The target was a phosphoribosyltransferase domain-containing protein from Micromonosporaceae.

Target sequence: MTSRTAQRTFTHRRVLRLTAHAYEQAVNLLAREVTNRIGPIEAIIGIANGGVPLSHSLAARLDARVLRVDAQHNPTDTIYTQATGHVTLDLRPLTTVLRDTRLLGNVLLVDDICGTGATIDALYPRLIPYLWAGSVVHTAVLCRNTGADYNPHLWIWDTDDWVHFPWEAPLPIATPVEDLAVPDTAQHH

Starting nanobody, numbered sequentially along the chain: QVQLVESGGGSVQAGGSLRLSCAASGKSIRSLAIGWFRQAPGKEREGVAALSFGPLNLYYADSVKGRFTVSLDNAKNTVYLQMNSLKPEDTALYYCAANDNRDDISIKPEEYDYWGQGTQVTVSA

Every structure and effect on binding here was computed rather than measured, so take each as an educated guess.

## Trial 1: Position 56

We began with the binder's Leu56 to Phe, in CDR2. The leucine nestled among the target's Tyr124, Ile128, Leu131 and Val137, and shared a backbone hydrogen bond with Val137. In the prediction, this variant behaved as a severely compromised binder. No reliable binding arrangement emerged, perhaps because the rigid ring was too bulky for this hydrophobic site. The starting design remained the template, our best design so far.

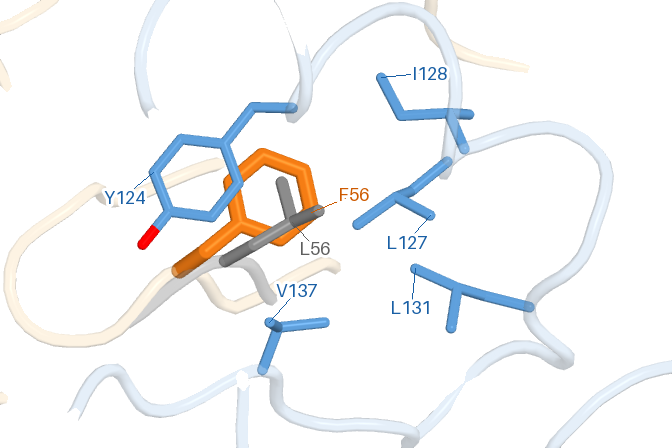
Leu56 to Phe near the target's Tyr124, Ile128, Leu131 and Val137, with the old side chain gray, the new one orange and target residues blue. In every panel, a dashed line is a polar contact in that particular model; some don't hold up in repeat predictions, and the text doesn't count them.

## Trial 2: A charge at 56

Next came Leu56 to Asp, within the same cluster of target side chains. Its predicted classification was strongly affinity-reducing. The nanobody could not be placed with confidence. Burying a carboxylate means stripping away its water, and these neighbours probably offered little in return.

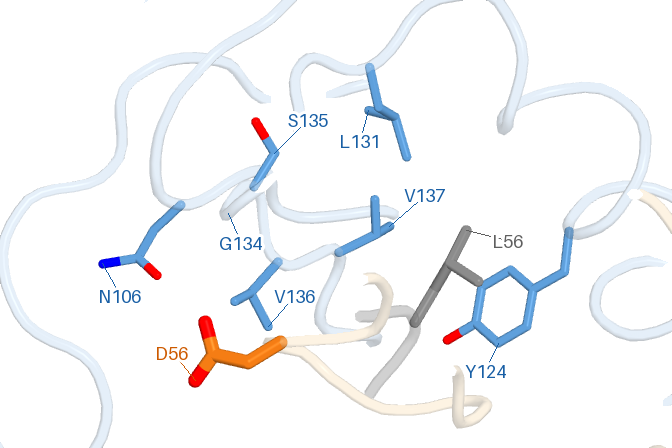
Leu56 to Asp, overlaid on the earlier pose, near the target's Tyr124, Leu131 and Val137.

## Trial 3: Positions 55 and 58

This trial combined Pro55 to Phe with Leu58 to Phe. The proline rested on the target's Val136 and His138, while the leucine touched its Ile128 and Leu131 and made a backbone hydrogen bond with its Gly134. The way I read the prediction, the pair was a large gain for binding.

Both positions kept their partners. Phe55 added the target's His153 and a backbone hydrogen bond with Val137, as the binder's Leu56 lost its own. Phe58 reached onward to the target's Trp132 and Ala133. The broader rings plausibly covered more surface, though I could not divide the credit between them. Both entered the template.

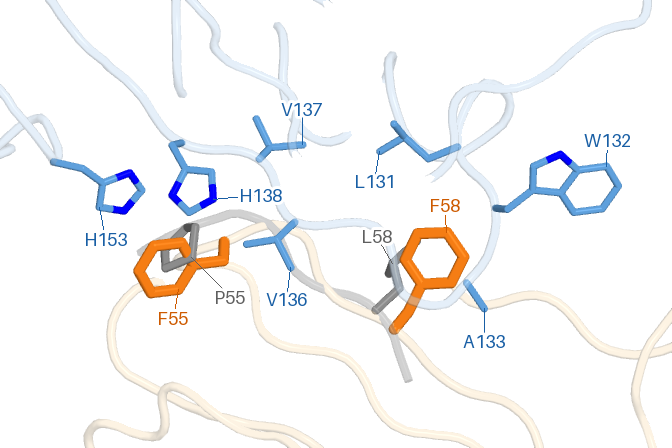
Pro55 to Phe and Leu58 to Phe, with target residues including Trp132, Val136, His138 and His153.

## Trial 4: Position 58

Phe58 to Val removed the ring lying across the target's Ile128, Leu131, Trp132 and Ala133. This substitution was predicted to weaken binding. Valine preserved the backbone bond to the target's Gly134 but none of that packing, presumably because it was too short to reach. Phe58 stayed.

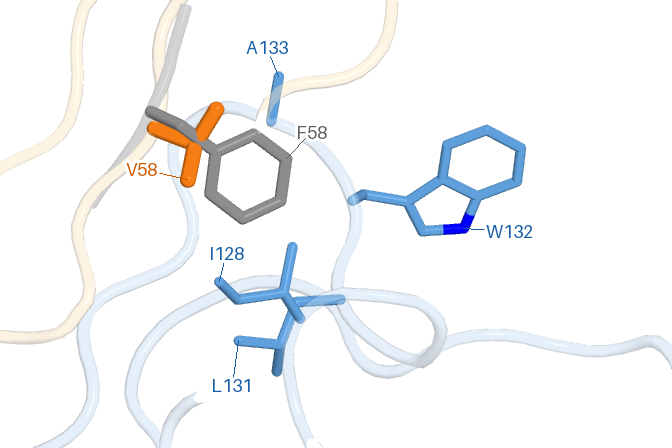
Phe58 to Val beside the target's Ile128, Leu131, Trp132 and Ala133.

## Trial 5: Position 53

Phe53 to Tyr added a hydroxyl to a ring that leaned against the target's Tyr124. As modelled, the variant probably bound better. Tyrosine retained the aromatic contact and formed a hydrogen bond to the target's Asp121. It seemed well suited to a spot with a ring and an acid side by side, and Tyr53 joined the template.

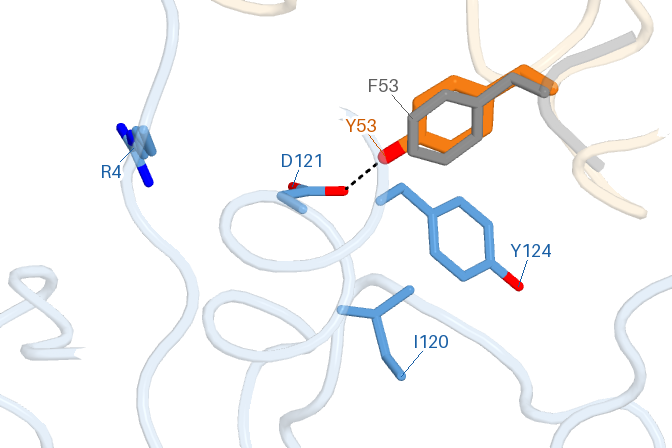
Phe53 to Tyr with the target's Arg4, Ile120, Asp121 and Tyr124.

## Trial 6: Positions 53 and 57

Here Tyr53 to His came with Asn57 to Leu. The tyrosine engaged the target's Asp121 and Tyr124, and the asparagine lay against its Val136. The computed variant behaved as a much poorer binder. It had no dependable pose. The smaller histidine may have failed to span both of tyrosine's partners, but the leucine could also have been responsible. Neither was kept.

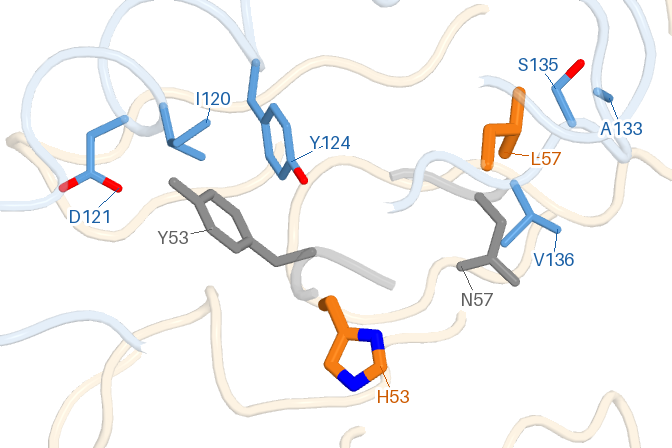
Tyr53 to His and Asn57 to Leu, overlaid on the earlier pose, near the target's Asp121, Tyr124 and Val136.

## Trial 7: Positions 53 and 58

Tyr53 to Phe removed the hydroxyl bonded to the target's Asp121, and Phe58 to Ser replaced the ring over its Ile128, Leu131, Trp132 and Ala133. The pair was classed, by prediction, as sharply affinity-reducing. Its placement was uncertain. Since Phe53 had supported a bound pose before, I suspected mainly the small, polar serine, although it was not tested alone. The template stood.

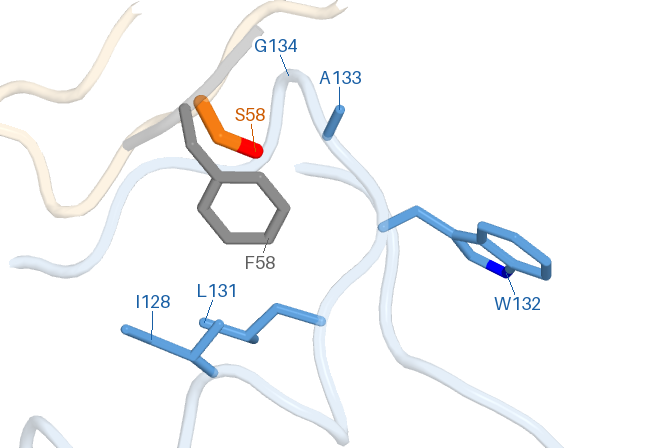
Phe58 to Ser, overlaid on the earlier pose, near the target's Ile128, Leu131 and Trp132.

## Trial 8: Positions 55 and 57

Phe55 to Pro was paired with Asn57 to Phe. Both outgoing residues touched the target's Val136, and Phe55 also met its Val137, His138 and His153. To my eye, this was a large predicted loss for binding.

Pro55 gave up the target's His153 and the Val137 backbone bond, which returned to the binder's Leu56. That leucine, however, lost touch with the target's Leu127 and Leu131. Phe57 lay against the target's Gly134 and Val136, and new hydrogen bonds linked the binder's Tyr53 to the target's Asp121 backbone and the binder's Arg102 to the target's His189. These apparently could not offset a less snugly seated loop, and the pair was dropped.

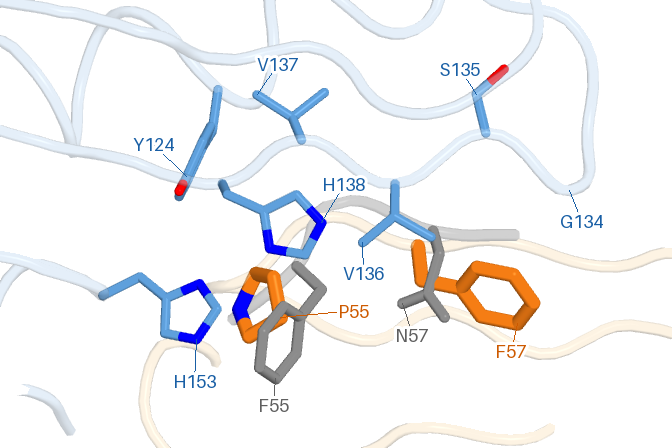
Phe55 to Pro and Asn57 to Phe near the target's Gly134, Val136, His138 and His153.

## Trial 9: Positions 30 and 55

Phe55 to Pro appeared again, now with Arg30 to Ser in CDR1, where the arginine formed a salt bridge with the target's Asp121. By the computation, this variant probably bound far worse.

Ser30 only grazed Asp121. Proline again gave up the target's His153, and the Val137 backbone bond shifted back to the binder's Leu56. The binder also lost hydrogen bonds from Tyr53 to Asp121 and from Gly54 to His153, along with Leu56's contact with the target's Leu127. In CDR3, Arg102 and Asp103 picked up the target's Tyr150 and His189, respectively. Both proline reversions pointed toward the value of Phe55, though neither isolated it. The template was unchanged.

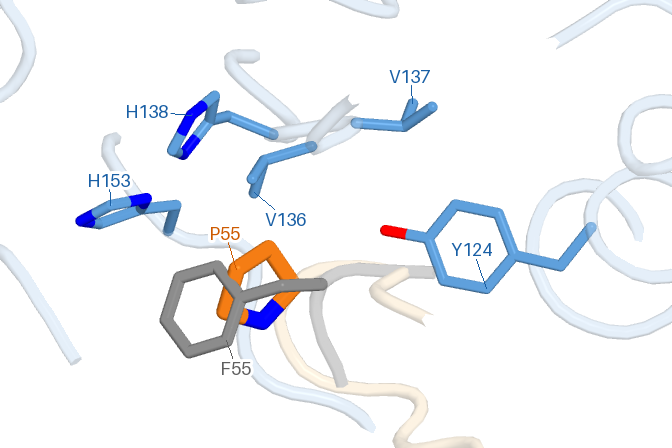
Phe55 to Pro beside the target's Val136, Val137, His138 and His153.

## Trial 10: Positions 55 and 56

What about Phe55 to Leu together with Leu56 to Ile? Phe55 covered the target's Val136, His138 and His153, while Leu56 sat among its Tyr124, Leu127, Ile128, Leu131 and Val137. The pair was predicted to weaken binding greatly. No convincing complex formed, and neither was retained. Both replacements were hydrophobic, so shape probably mattered, whether through the missing ring or isoleucine's branch close to the backbone.

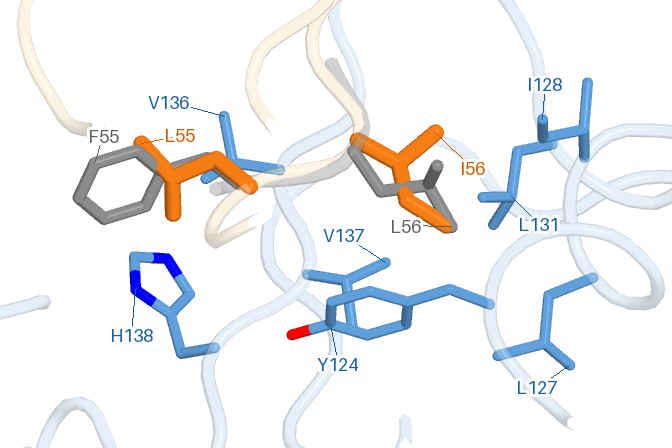
Phe55 to Leu and Leu56 to Ile near the target's Tyr124, Leu131, Val136 and His138.

## Trial 11: Positions 30 and 53

Arg30 to Lys and Tyr53 to Arg changed two partners of the target's Asp121. In the model, the variant behaved as a badly weakened binder. There was no trustworthy pose to inspect, but positive charge near the acid was apparently not enough. Arginine's hydrogen-bonding geometry at 30, the ring at 53, or both may have been needed, and the template kept them.

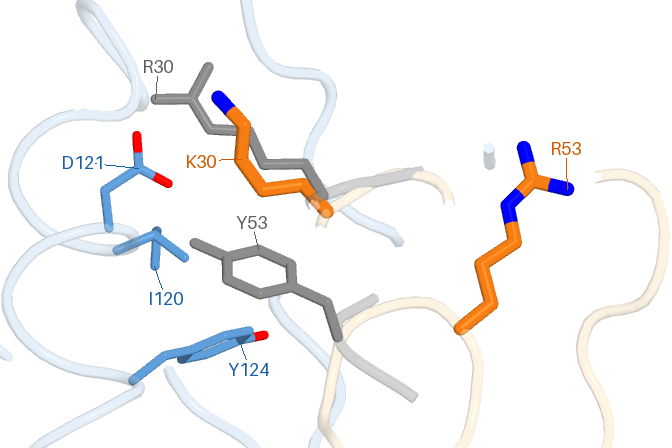
Arg30 to Lys and Tyr53 to Arg, overlaid on the earlier pose, near the target's Ile120, Asp121 and Tyr124.

## Trial 12: Positions 56 and 100

Leu56 to Asp, in the target's hydrophobic cluster, was combined with Asp100 to Val, at a CDR3 position with no consistent target partner. The predicted verdict was heavily affinity-reducing. The binding arrangement was unresolved, and both were discarded. Given trial 2, Asp56 was a likely cause, which left the valine's effect unknown.

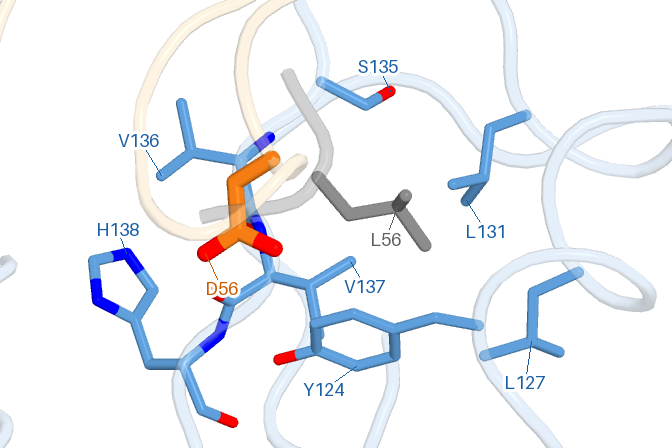
Leu56 to Asp, overlaid on the earlier pose, among the target's Tyr124, Leu127, Leu131 and Val137.

## Trial 13: Position 57

Asn57 to Ser shortened the side chain resting on the target's Val136. As I saw it, the prediction made this essentially a non-event for binding. Serine merely brushed the target's Ser135 and Val136, suggesting that asparagine's contact had contributed little. The template kept Asn57.

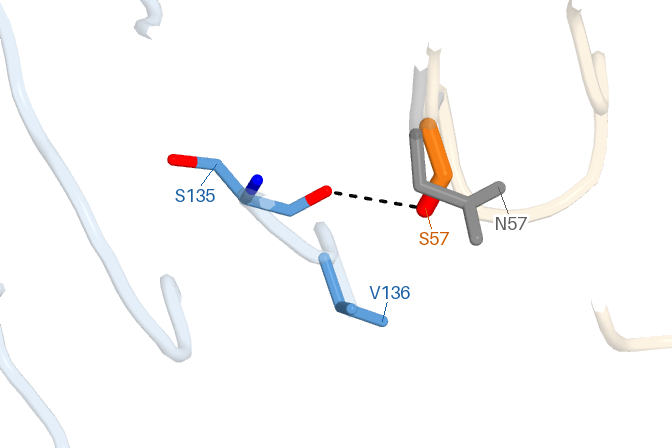
Asn57 to Ser beside the target's Ser135 and Val136.

## Trial 14: A ring at 56

Leu56 to Phe was now tried on the updated template, where the leucine touched the target's Leu127 as well as its original four partners. The calculation predicted much weaker binding. Once more the nanobody found no clear placement. The changes around position 56 had seemingly made no room for a ring, so leucine stayed.

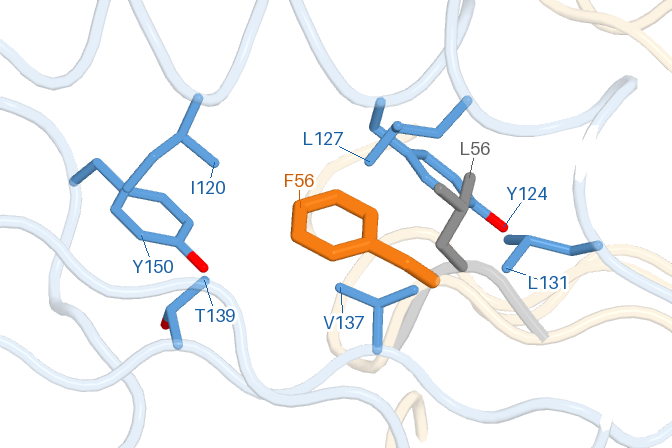
Leu56 to Phe with target residues including Tyr124, Leu127, Leu131 and Val137.

## Trial 15: Aspartate at 56

Leu56 to Asp followed on its own, facing those same five target residues. This variant was expected to bind far worse. It yielded no credible pose and was set aside. Aspartate alone was thus enough for a loss like that in trial 12, probably by trading hydrophobic packing for a buried charge.

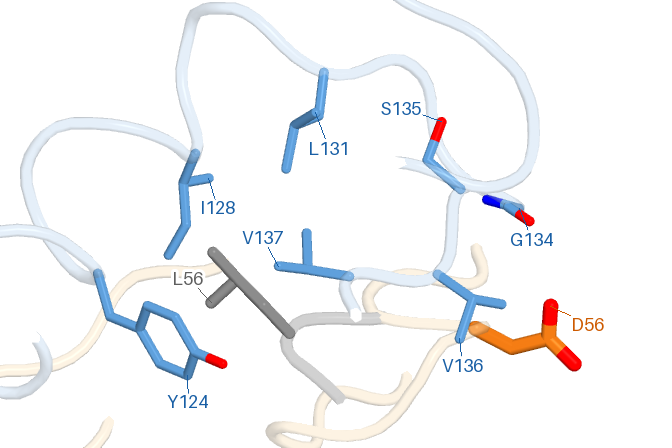
Leu56 to Asp, overlaid on the earlier pose, beside the target's Tyr124, Ile128, Leu131 and Val137.

## Trial 16: Positions 53 and 56

Tyr53 to Trp enlarged the ring beside the target's Asp121 and Tyr124, while Leu56 to Asp replaced the leucine in the adjoining cluster. The modelled variant behaved as a greatly impaired binder. Its contacts could not be assigned reliably, and neither substitution went forward. Because Asp56 did comparable harm alone, I could not judge the tryptophan.

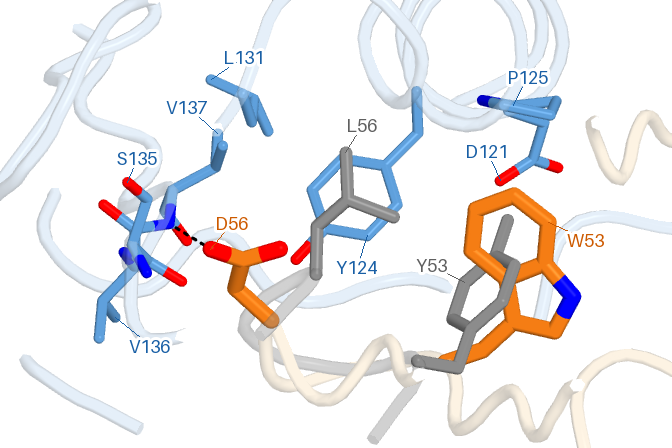
Tyr53 to Trp and Leu56 to Asp near the target's Asp121, Tyr124, Leu131 and Val137.

## Trial 17: Alanine at 58

Phe58 to Ala put a methyl group where the ring met the target's Ile128, Leu131, Trp132 and Ala133. Its computed classification was strongly affinity-reducing. Unlike valine on an earlier template, alanine left no well-defined complex. That fitted the idea that this patch rewarded a large hydrophobic side chain, and Phe58 remained.

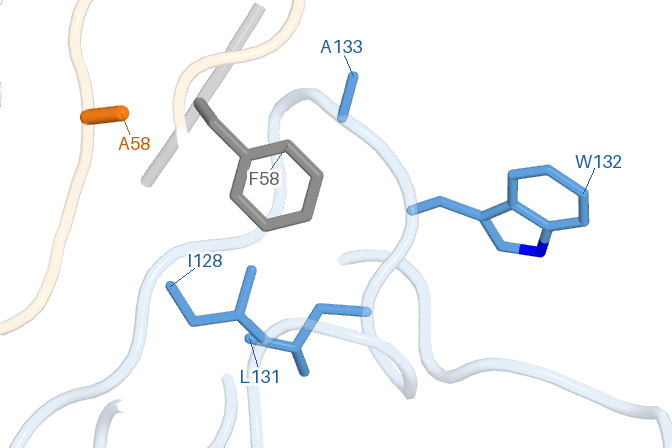
Phe58 to Ala beside the target's Ile128, Leu131, Trp132 and Ala133.

## Trial 18: Position 54

Gly54 to Ser added a side chain to a residue whose backbone was hydrogen-bonded to the target's His153. On my reading, this was a predicted gain for binding. Serine kept that bond, made another to His153 through its hydroxyl, and added a backbone bond to the target's Tyr124. Elsewhere, the binder's Arg102 gained a hydrogen bond to the target's His189. The small polar side chain probably secured the loop without crowding it, and Ser54 entered the template.

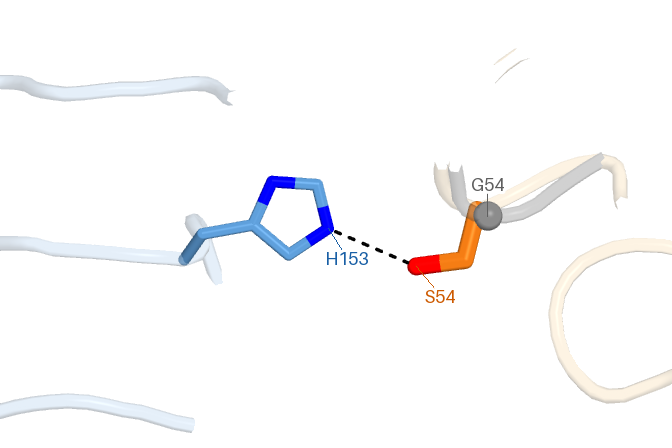
Gly54 to Ser beside the target's His153.

## The resulting design and its lessons

The best design carried Phe53 to Tyr, Gly54 to Ser, Pro55 to Phe and Leu58 to Phe, all in CDR2. It was predicted to bind far better than the starting nanobody, with a confidently modelled interface.

Final sequence: QVQLVESGGGSVQAGGSLRLSCAASGKSIRSLAIGWFRQAPGKEREGVAALSYSFLNFYYADSVKGRFTVSLDNAKNTVYLQMNSLKPEDTALYYCAANDNRDDISIKPEEYDYWGQGTQVTVSA

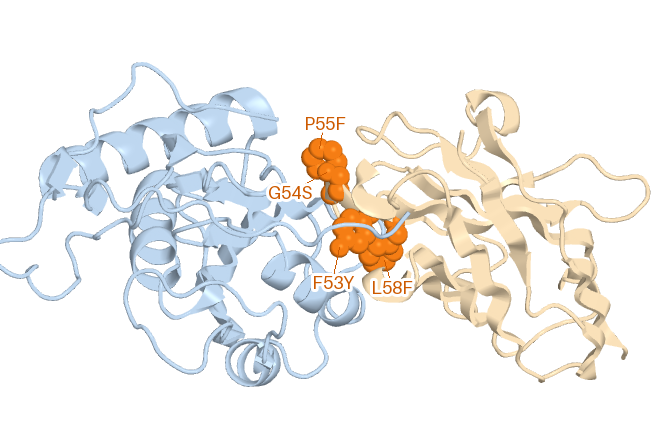
The whole final complex, with the target pale blue, the binder pale orange and side chains that differ from the start as orange spheres.

So what did this target want? The predictions favored a hydrophobic centre built from three binder residues. Leu56 fitted among the target's Tyr124, Leu127, Ile128, Leu131 and Val137. Phe55 covered the target's Val136, His138 and His153, and Phe58 covered its Ile128, Leu131, Trp132 and Ala133. The two phenylalanines also made backbone hydrogen bonds to the target's Val137 and Gly134, respectively.

Around that centre, the predictions favored well-placed polar groups: Tyr53 against the target's Asp121 and Tyr124, Ser54 at its His153, and Arg30 in salt bridges with its Asp121 and Asp149. The binder's Tyr60, Leu72, Asn74 and Arg102 also made contacts, but were never varied. Position 57 accepted asparagine or serine about equally, while larger hydrophobic residues there appeared only in unsuccessful pairs.

The clearest things to avoid were aspartate or phenylalanine at 56 and small side chains at 58. Proline at 55 was also suspect, though only from paired substitutions. Overall, the predictions favored keeping leucine at 56, flanking it with broad aromatic rings, and adding hydroxyls where the target offered a hydrogen-bond partner.